Picture a leucine near the beginning of a helix, its backbone hydrogen-bonded to a nanobody loop and its side chain resting against that same loop. It belongs to our target, an ArnR1-like winged helix-turn-helix domain-containing protein from the TACK group of archaea. The structures and binding outcomes we discuss all come from a prediction model, with nothing measured.

Here is the target: MTQKRSRLEIYLDVLRAIRKGVNKPTRIMYKTNLSWKPLQEILESMTSQEIIKKIEVNKRKKYVITEKGLNVLRYFEEMMELINIEH

And here is the starting nanobody, our first baseline: QVQLQESGGGLVAAGGSLRLSCAASGNIFTIFATGWYRQAPGKERELVASIIVRDKTNYADSVKGRFTISRDNAKNTVYLAMASLKPEDTAVYYCAAVDLLIAFENPGSGNLIAYWGQGTQVTVSS

Modelled complex:
């Protein structure tokens, strides 16, 4: 009876993986159970919003979370906590 | 950047049923919550039902037990199933969405709604 993840849940799963140091696209795919195209769309969105930063190490691209990305995750958890208190 | 398109409105007899759909497109990765609002002539727009991440729902007292909000994540569509319709349910129904990043960037805002649809008319005849 498990529903598919929402777009936001998938987005946050990717961001959490990157926060934990999973920084290569192929490893992010595995950790988050995503195919290539959906992952690329999420990474491009996150990069354009400065949630993550693309860096190049030995001519390979890797992703790291920014301070904004960390704050967005914290903000999400705070919102969920507030909603649960009000119920 | 996000478009919300409502459909499914129309004329229905009292006691009848309708299902409204709200299809989301565009840069929808950070939509946190989707809700249905309605506005009857001469009245303020009011929240009818909402659904947030992890499928937590909320309903106005006037529709509890009659309306059901649900989400199909594969289709990026939120539904409002309306049963036991009454003439007082007659209104324009609007889909609205809250975006996590826009909310994050506008702390202290009293209005969290980032996007509105164009609305769909529901008319319940007596």
């Amino acid at each position: 009876m498990t529903q598919k993840r929402s777009r936001l849940e998938i987005y946050l799963d990717v961001l959490r993986a990157i926060r934990k140091g999973v920084n290569k696209p192929t490893r992010i795919m595995y950790k988050t159970n995503l195919s290539w195209k959906p992952l690329q769309e999420i990474l491009e969105s996150m990069t354009s919003q400065e949630i993550i930063k693309k860096i190049e190490v030995n001519k390979r691209k890797k992703y790291v979370i920014t301070e904004k990305g960390l704050n967005v995750l914290r903000y999400f958890e705070e919102m969920m906590e507030l909603i649960n208190i009000e119920h | 950047q996000v478009q919300l398109q409502e459909s499914g409105g129309g004329l229905v007899a009292a006691g009848g049923s309708l299902r409204l759909s709200c299809a989301a497109s565009g840069n929808i990765f950070t939509i946190f919550a989707t809700g249905w609002y309605r506005q009857a002539p001469g009245k303020e727009r009011e929240l009818v039902a909402s659904i947030i991440v992890r499928d937590k729902t909320n309903y106005a007292d006037s529709v509890k037990g009659r309306f059901t909000i649900s989400r199909d994540n594969a289709k990026n569509t939120v539904y409002l199933a309306m049963a036991s319709l009454k003439p007082e349910d007659t209104a324009v129904y609007y889909c609205a969405a809250v975006d996590l990043l826009i909310a994050f960037e506008n702390p202290g805002s009293g209005n969290l709604i980032a996007y509105w649809g164009q609305g769909t008319q529901v008319t319940v005849s007596s």

That leucine is the target's L8. Mutations are always in the binder, which we number sequentially along its chain.

## Mutant 1: F32W/L101F

When F32W/L101F is introduced, the predicted complex is far weaker. In the baseline, CDR1's F32 sits against target L8, F76, M79, M80 and I83, while CDR3's L101 touches target Q49 and V72. The mutant has no reliable pose. Both side chains grow, so crowding is plausible at either position.

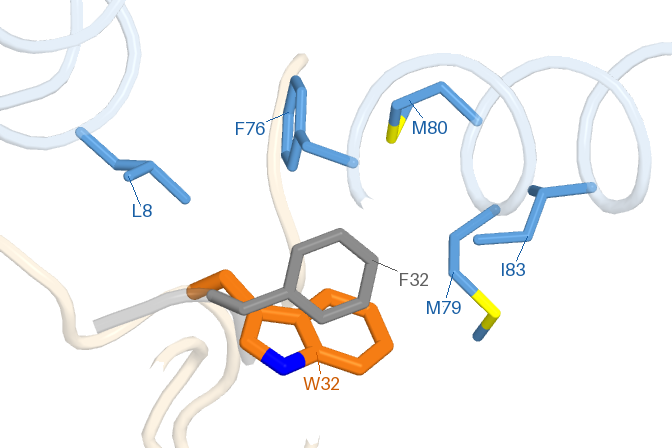
F32W beside target L8, F76, M79, M80 and I83, with the old side chain gray, the new one orange and target residues blue. Only one of the repeated predictions is pictured each time, with dashes for its possible hydrogen bonds; some don't hold up in repeat predictions, and the text doesn't count them.

## Mutant 2: K56G/F104D

Due to K56G/F104D, the modelled interaction is badly undermined. CDR2's K56 normally touches target I83 and hydrogen-bonds to N84, and CDR3's F104 covers target K68, N71, V72 and Y75. No convincing complex emerges, perhaps because glycine and aspartate give up so much nonpolar surface.

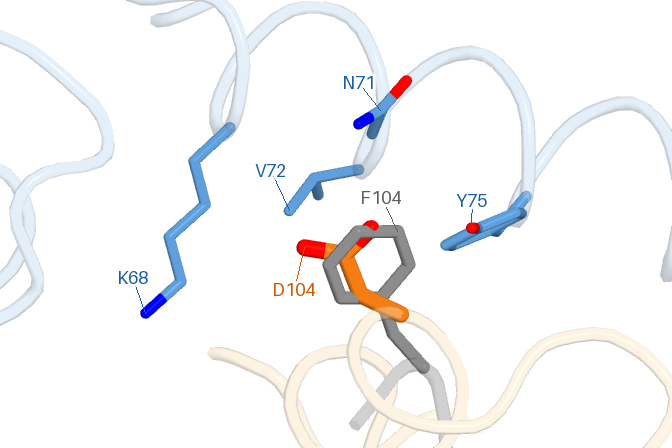
F104D with target K68, N71, V72 and Y75.

## Mutant 3: I31Q

I31Q appears highly detrimental to predicted binding. This CDR1 isoleucine only grazes target L8, yet with glutamine the model cannot place the binder confidently. The contacts don't explain it; perhaps isoleucine supports the loop's shape.

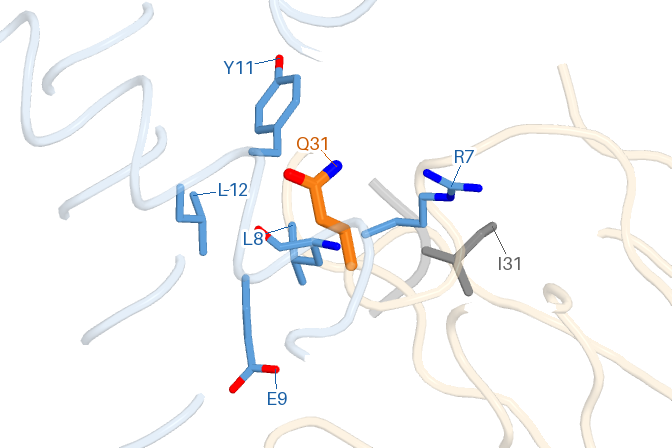
I31Q, overlaid on the baseline pose, near target R7, L8, E9, Y11 and L12.

## Mutant 4: T30M

Should the binder carry T30M, its predicted affinity will fall sharply. Methionine in this CDR1 position touches target Y11, just as threonine does. Over in CDR3, L100 gains target L8 and L101 loses V72. The longer side chain may shift the fit, though these small changes hardly explain the drop.

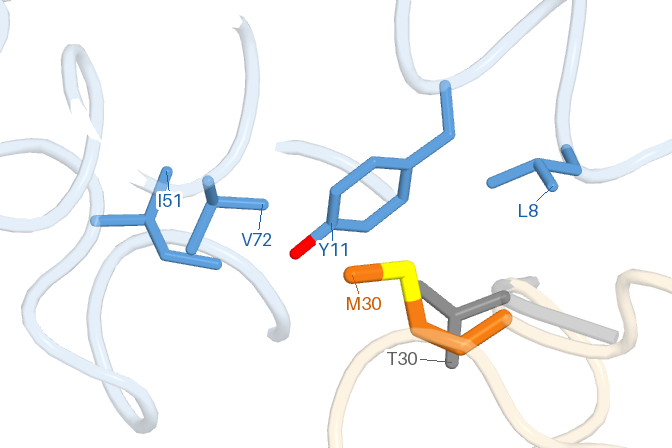
T30M with target L8, Y11, I51 and V72.

## Mutant 5: A103W

With A103W applied, predicted binding is greatly reduced. CDR3's A103 nestles against target Y75 and makes a backbone hydrogen bond to it. Tryptophan yields no dependable pose, which suggests that so close an approach leaves little room.

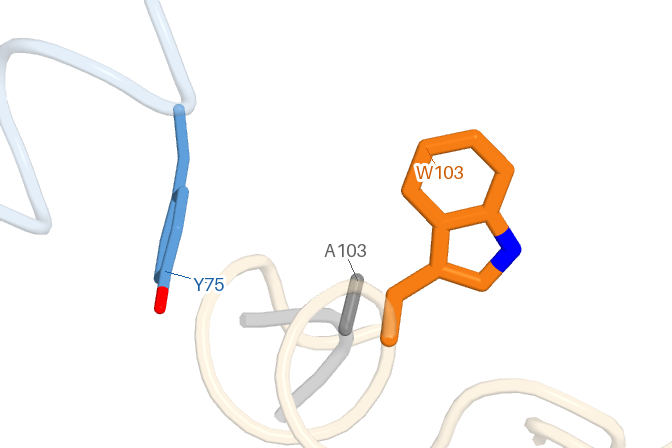
A103W beside target Y75.

## Mutant 6: L100P

When L100P is introduced, the computed complex is much weaker. CDR3's L100 ordinarily lies against two target rings, Y75 and F76, but the mutant's placement is uncertain. Proline lacks leucine's reach and constrains the backbone, and either could matter.

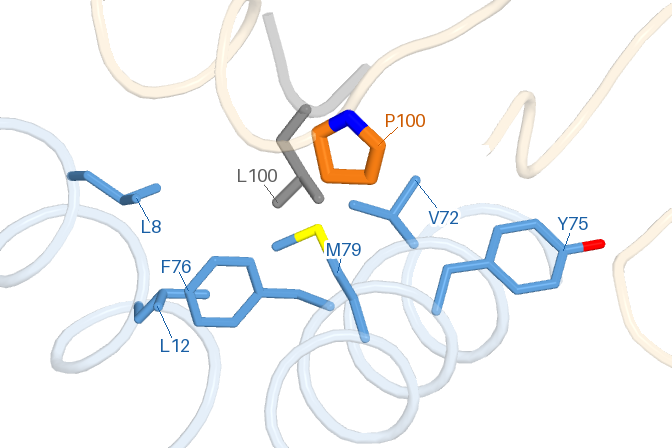
L100P among target L8, L12, V72, Y75, F76 and M79.

## Mutant 7: N27L/I31R/F32L/F104P

Due to N27L/I31R/F32L/F104P, the predicted interaction is severely undermined. In CDR1, N27 brushes target S45 and Q49, I31 brushes L8, and F32 occupies the hydrophobic patch around target F76. Proline also removes the CDR3 ring beside target Y75. With four mutations and no trustworthy pose, we cannot assign blame.

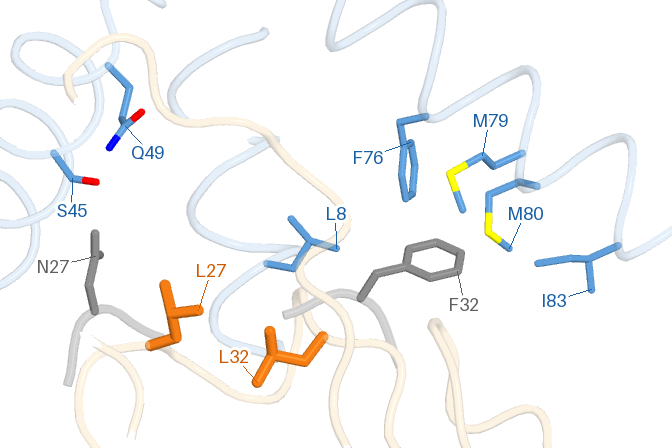
F32L and N27L, overlaid on the baseline pose, with target L8, S45, Q49, F76, M79, M80 and I83.

## Mutant 8: I31V/V53I/K56L/L100N

I31V/V53I/K56L/L100N appears very damaging to modelled binding. The mutations affect I31's light touch on target L8, V53's packing on target E9, F76 and M80, and K56's hydrogen bond to target N84. No firm pose results. Polar asparagine replacing L100 against the target's rings is one suspect, but it is not tested alone.

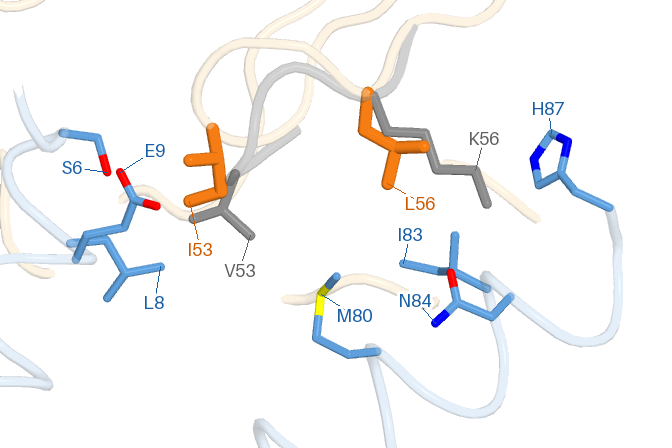
V53I and K56L, overlaid on the baseline pose, near target L8, E9, M80, I83 and N84.

## Mutant 9: A103D/F104W

Should the binder carry A103D/F104W, its expected affinity will drop steeply. Both CDR3 residues lean on target Y75 in the baseline, and the mutant finds no clear placement. A charge against that ring, or the extra bulk next door, could be responsible.

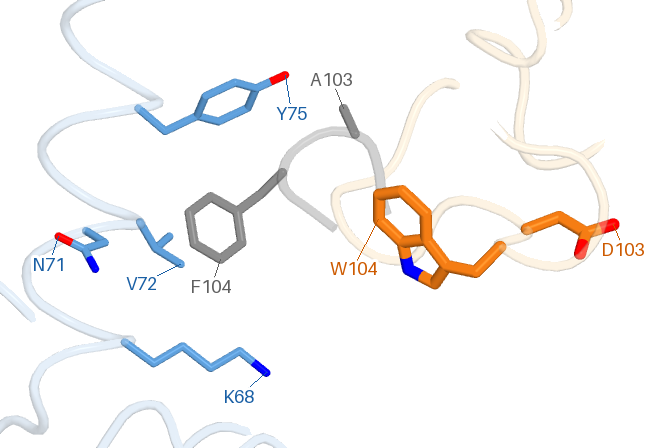
F104W and A103D, overlaid on the baseline pose, with target K68, N71, V72 and Y75.

## Mutant 10: K56P/F104I

With K56P/F104I applied, predicted binding is reduced. Proline gives up target I83 and N84 and merely skims H87. Isoleucine keeps target V72 and Y75 but loses K68 and N71, suggesting that it covers less of this helix than a ring does. The binder's L101 picks up target I51, apparently too little to compensate.

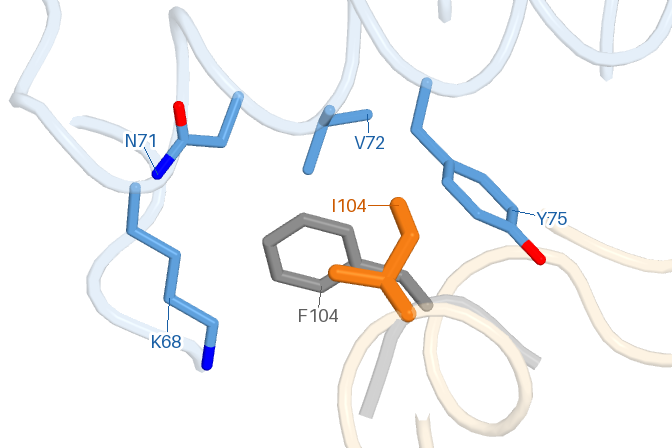
F104I with target K68, N71, V72 and Y75.

## Mutant 11: F32L

When F32L is introduced, the predicted complex is tighter. Leucine keeps target L8, F76 and M79 while releasing M80 and I83. The binder's L100 gains target V72, and its framework N76 loses a hydrogen bond to target R7. A smaller hydrophobic residue may let the loops settle more comfortably. Notice that mutant 7 contains this same mutation, masked by its companions. F32L enters the baseline.

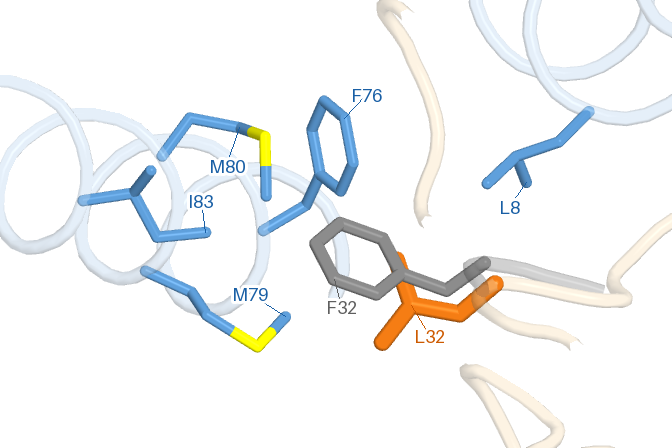
F32L beside target L8, F76, M79, M80 and I83.

## Mutant 12: T30L/L32F/L101S/F104W

Due to T30L/L32F/L101S/F104W, the computed interaction is deeply undermined, with no credible pose. This mutant undoes the last gain, adds bulk beside target Y11 and Y75, and puts a small polar serine where leucine meets target Q49 and V72. Any of these might contribute.

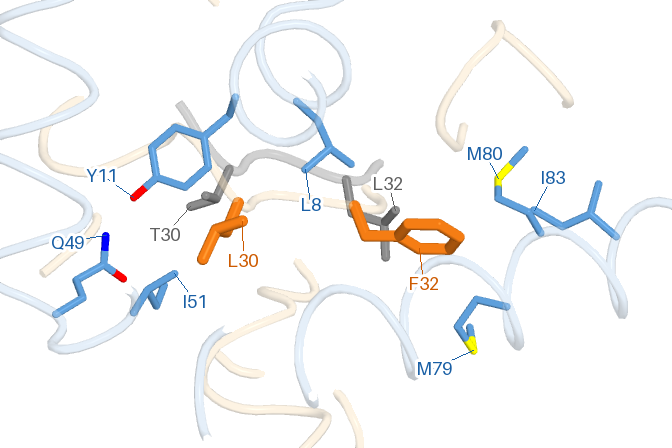
L32F and T30L with target L8, Y11, M79, M80 and I83.

## Mutant 13: F29I/D55L

F29I/D55L appears detrimental to predicted binding. In CDR1, isoleucine preserves the backbone hydrogen bond with target L8 and the contact with Y11, but loses E41, I42 and S45. CDR2's position 55 has no lasting contact before or after. The binder's R54 gains a salt bridge to target E9, yet I28 leaves target R7 and V53 leaves target F76 and M80. Lost packing probably outweighs the new bridge.

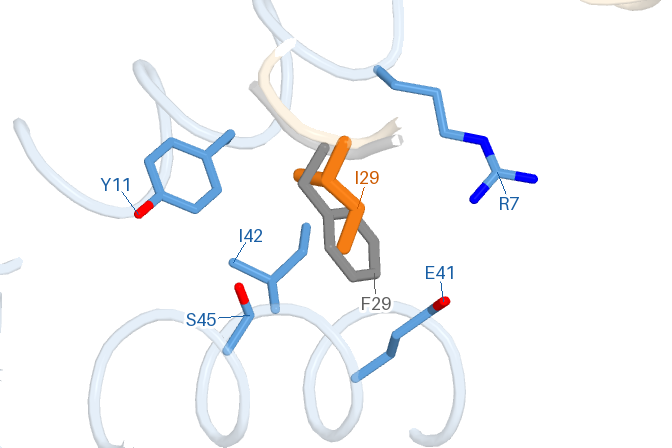
F29I with target R7, Y11, E41, I42 and S45.

## Mutant 14: D55T

Should the binder carry D55T, its predicted affinity will hold about steady. Neither side chain engages the target consistently, which likely explains the indifference, although the binder's V53 does slip off target M80. We keep aspartate.

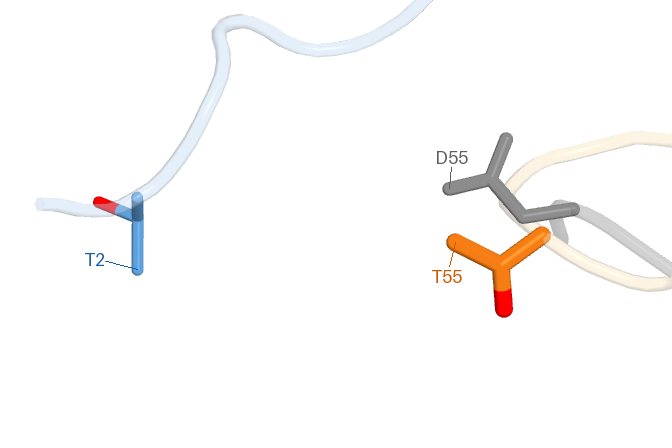
D55T near target T2.

## Mutant 15: F29L/P107R

With F29L/P107R applied, predicted binding is enhanced. Leucine keeps the backbone bond with target L8 and touches Y11 and I42, giving up E41 and S45. In CDR3, arginine reaches target Y75 where proline has no steady contact, and its flat, charged tip generally suits aromatic rings. The binder's R54 also bridges to target E9, and L100 reaches target L8. We cannot divide the credit, and both mutations join the baseline.

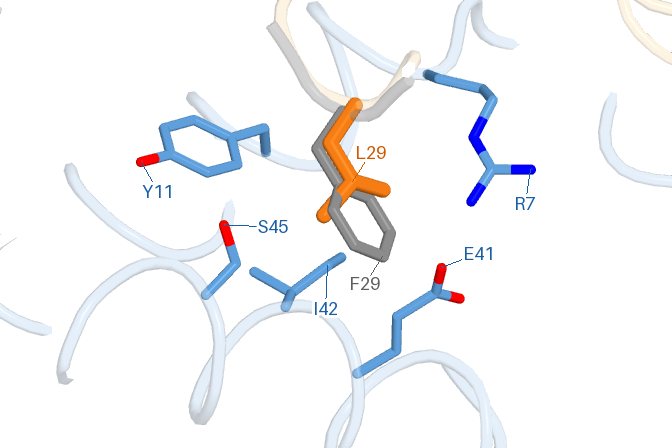
F29L with target R7, Y11, E41, I42 and S45.

## Mutant 16: A103I/E105D

When A103I/E105D is introduced, the modelled complex is far weaker. Isoleucine touches target Y75 and M79, but the backbone hydrogen bond to Y75 disappears. Aspartate, one carbon shorter than glutamate, loses CDR3's salt bridge to target K68. The binder's L101 gains target I51, but the extra packing seems a poor trade for those polar bonds.

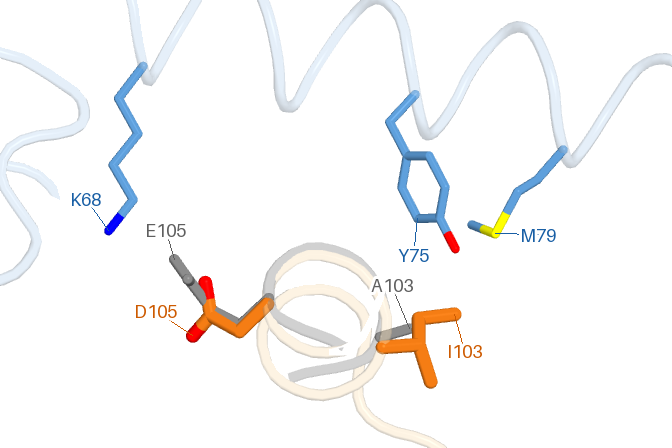
A103I and E105D with target K68, Y75 and M79.

## Mutant 17: T34M/R54G/K56H/F104Y

Due to T34M/R54G/K56H/F104Y, the predicted interaction is reinforced. CDR1's position 34 stays clear of the target. Glycine surrenders the salt bridge to target E9, and histidine still touches target I83 without lysine's hydrogen bond to its backbone. Tyrosine keeps a ring against target N71, V72 and Y75, though it loses K68.

Elsewhere, the binder's V53 gains target L8, framework N73 gains a backbone hydrogen bond with target Q3, and I28 loosens from target R7. CDR2 may be seating better, but no mutation is isolated. All four go forward.

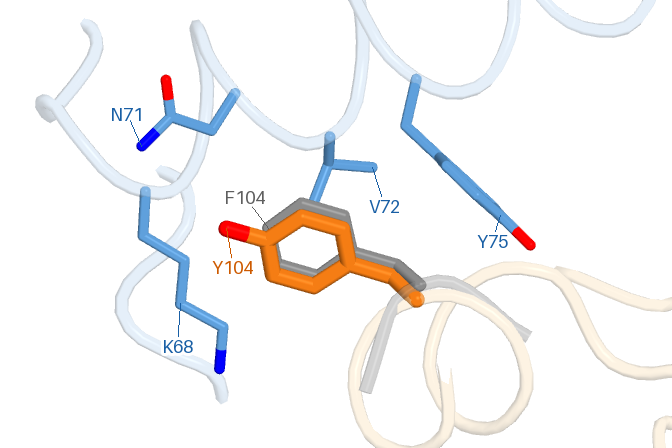
F104Y with target K68, N71, V72 and Y75.

## Mutant 18: I28Y/L29W/V53F/Y104Q

I28Y/L29W/V53F/Y104Q appears harmful to computed binding. Y28 now packs against target R7. W29 keeps the backbone bond and spreads over target R7, I10, Y11 and I42, leaving E41. F53 merely matches valine's partners, while the binder's I52 loses target M80. Q104 retains only target Y75, so losing that ring may cancel whatever the new ones offer.

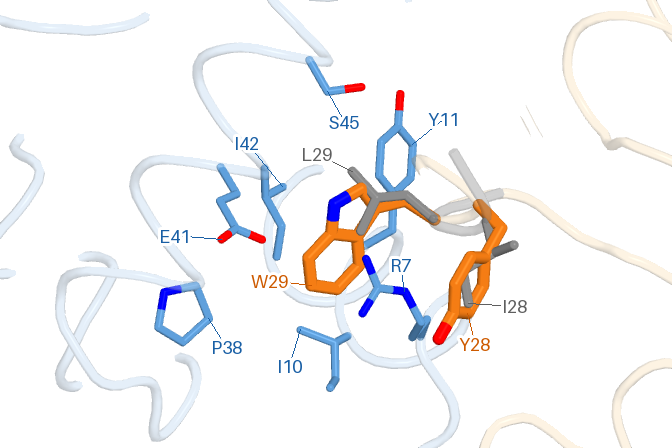
L29W and I28Y with target R7, I10, Y11, E41 and I42.

## What this target asks for

Our best design is mutant 17, carrying F29L/F32L/T34M/R54G/K56H/F104Y/P107R. It has a confidently modelled interface and is predicted to bind far better than the start.

Its sequence is: QVQLQESGGGLVAAGGSLRLSCAASGNILTILAMGWYRQAPGKERELVASIIVGDHTNYADSVKGRFTISRDNAKNTVYLAMASLKPEDTAVYYCAAVDLLIAYENRGSGNLIAYWGQGTQVTVSS

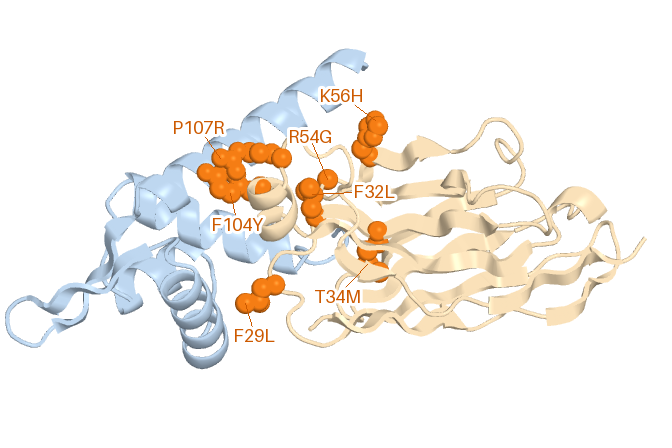
The final complex, with the target pale blue, the binder pale orange and side chains that differ from the start as orange spheres.

The predictions favor modest hydrophobic side chains around target L8 and F76. Leucine at binder position 32 is the one gain we can isolate, and V53 and L100 share that patch. Binder L29 holds the backbone bond with target L8, I52 and H56 meet target I83, L101 meets target V72, and framework R71 and N73 hydrogen-bond to target Q3.

Around target Y75, they favor a small alanine at binder position 103, with phenylalanine or tyrosine at 104 and arginine at 107, although those last two positions are only tested alongside other mutations.

They argue against methionine at binder position 30, glutamine at 31, proline at 100 and bulk at 103. Above all, the predicted gains come from fit: a larger side chain or an extra salt bridge is no guarantee of one.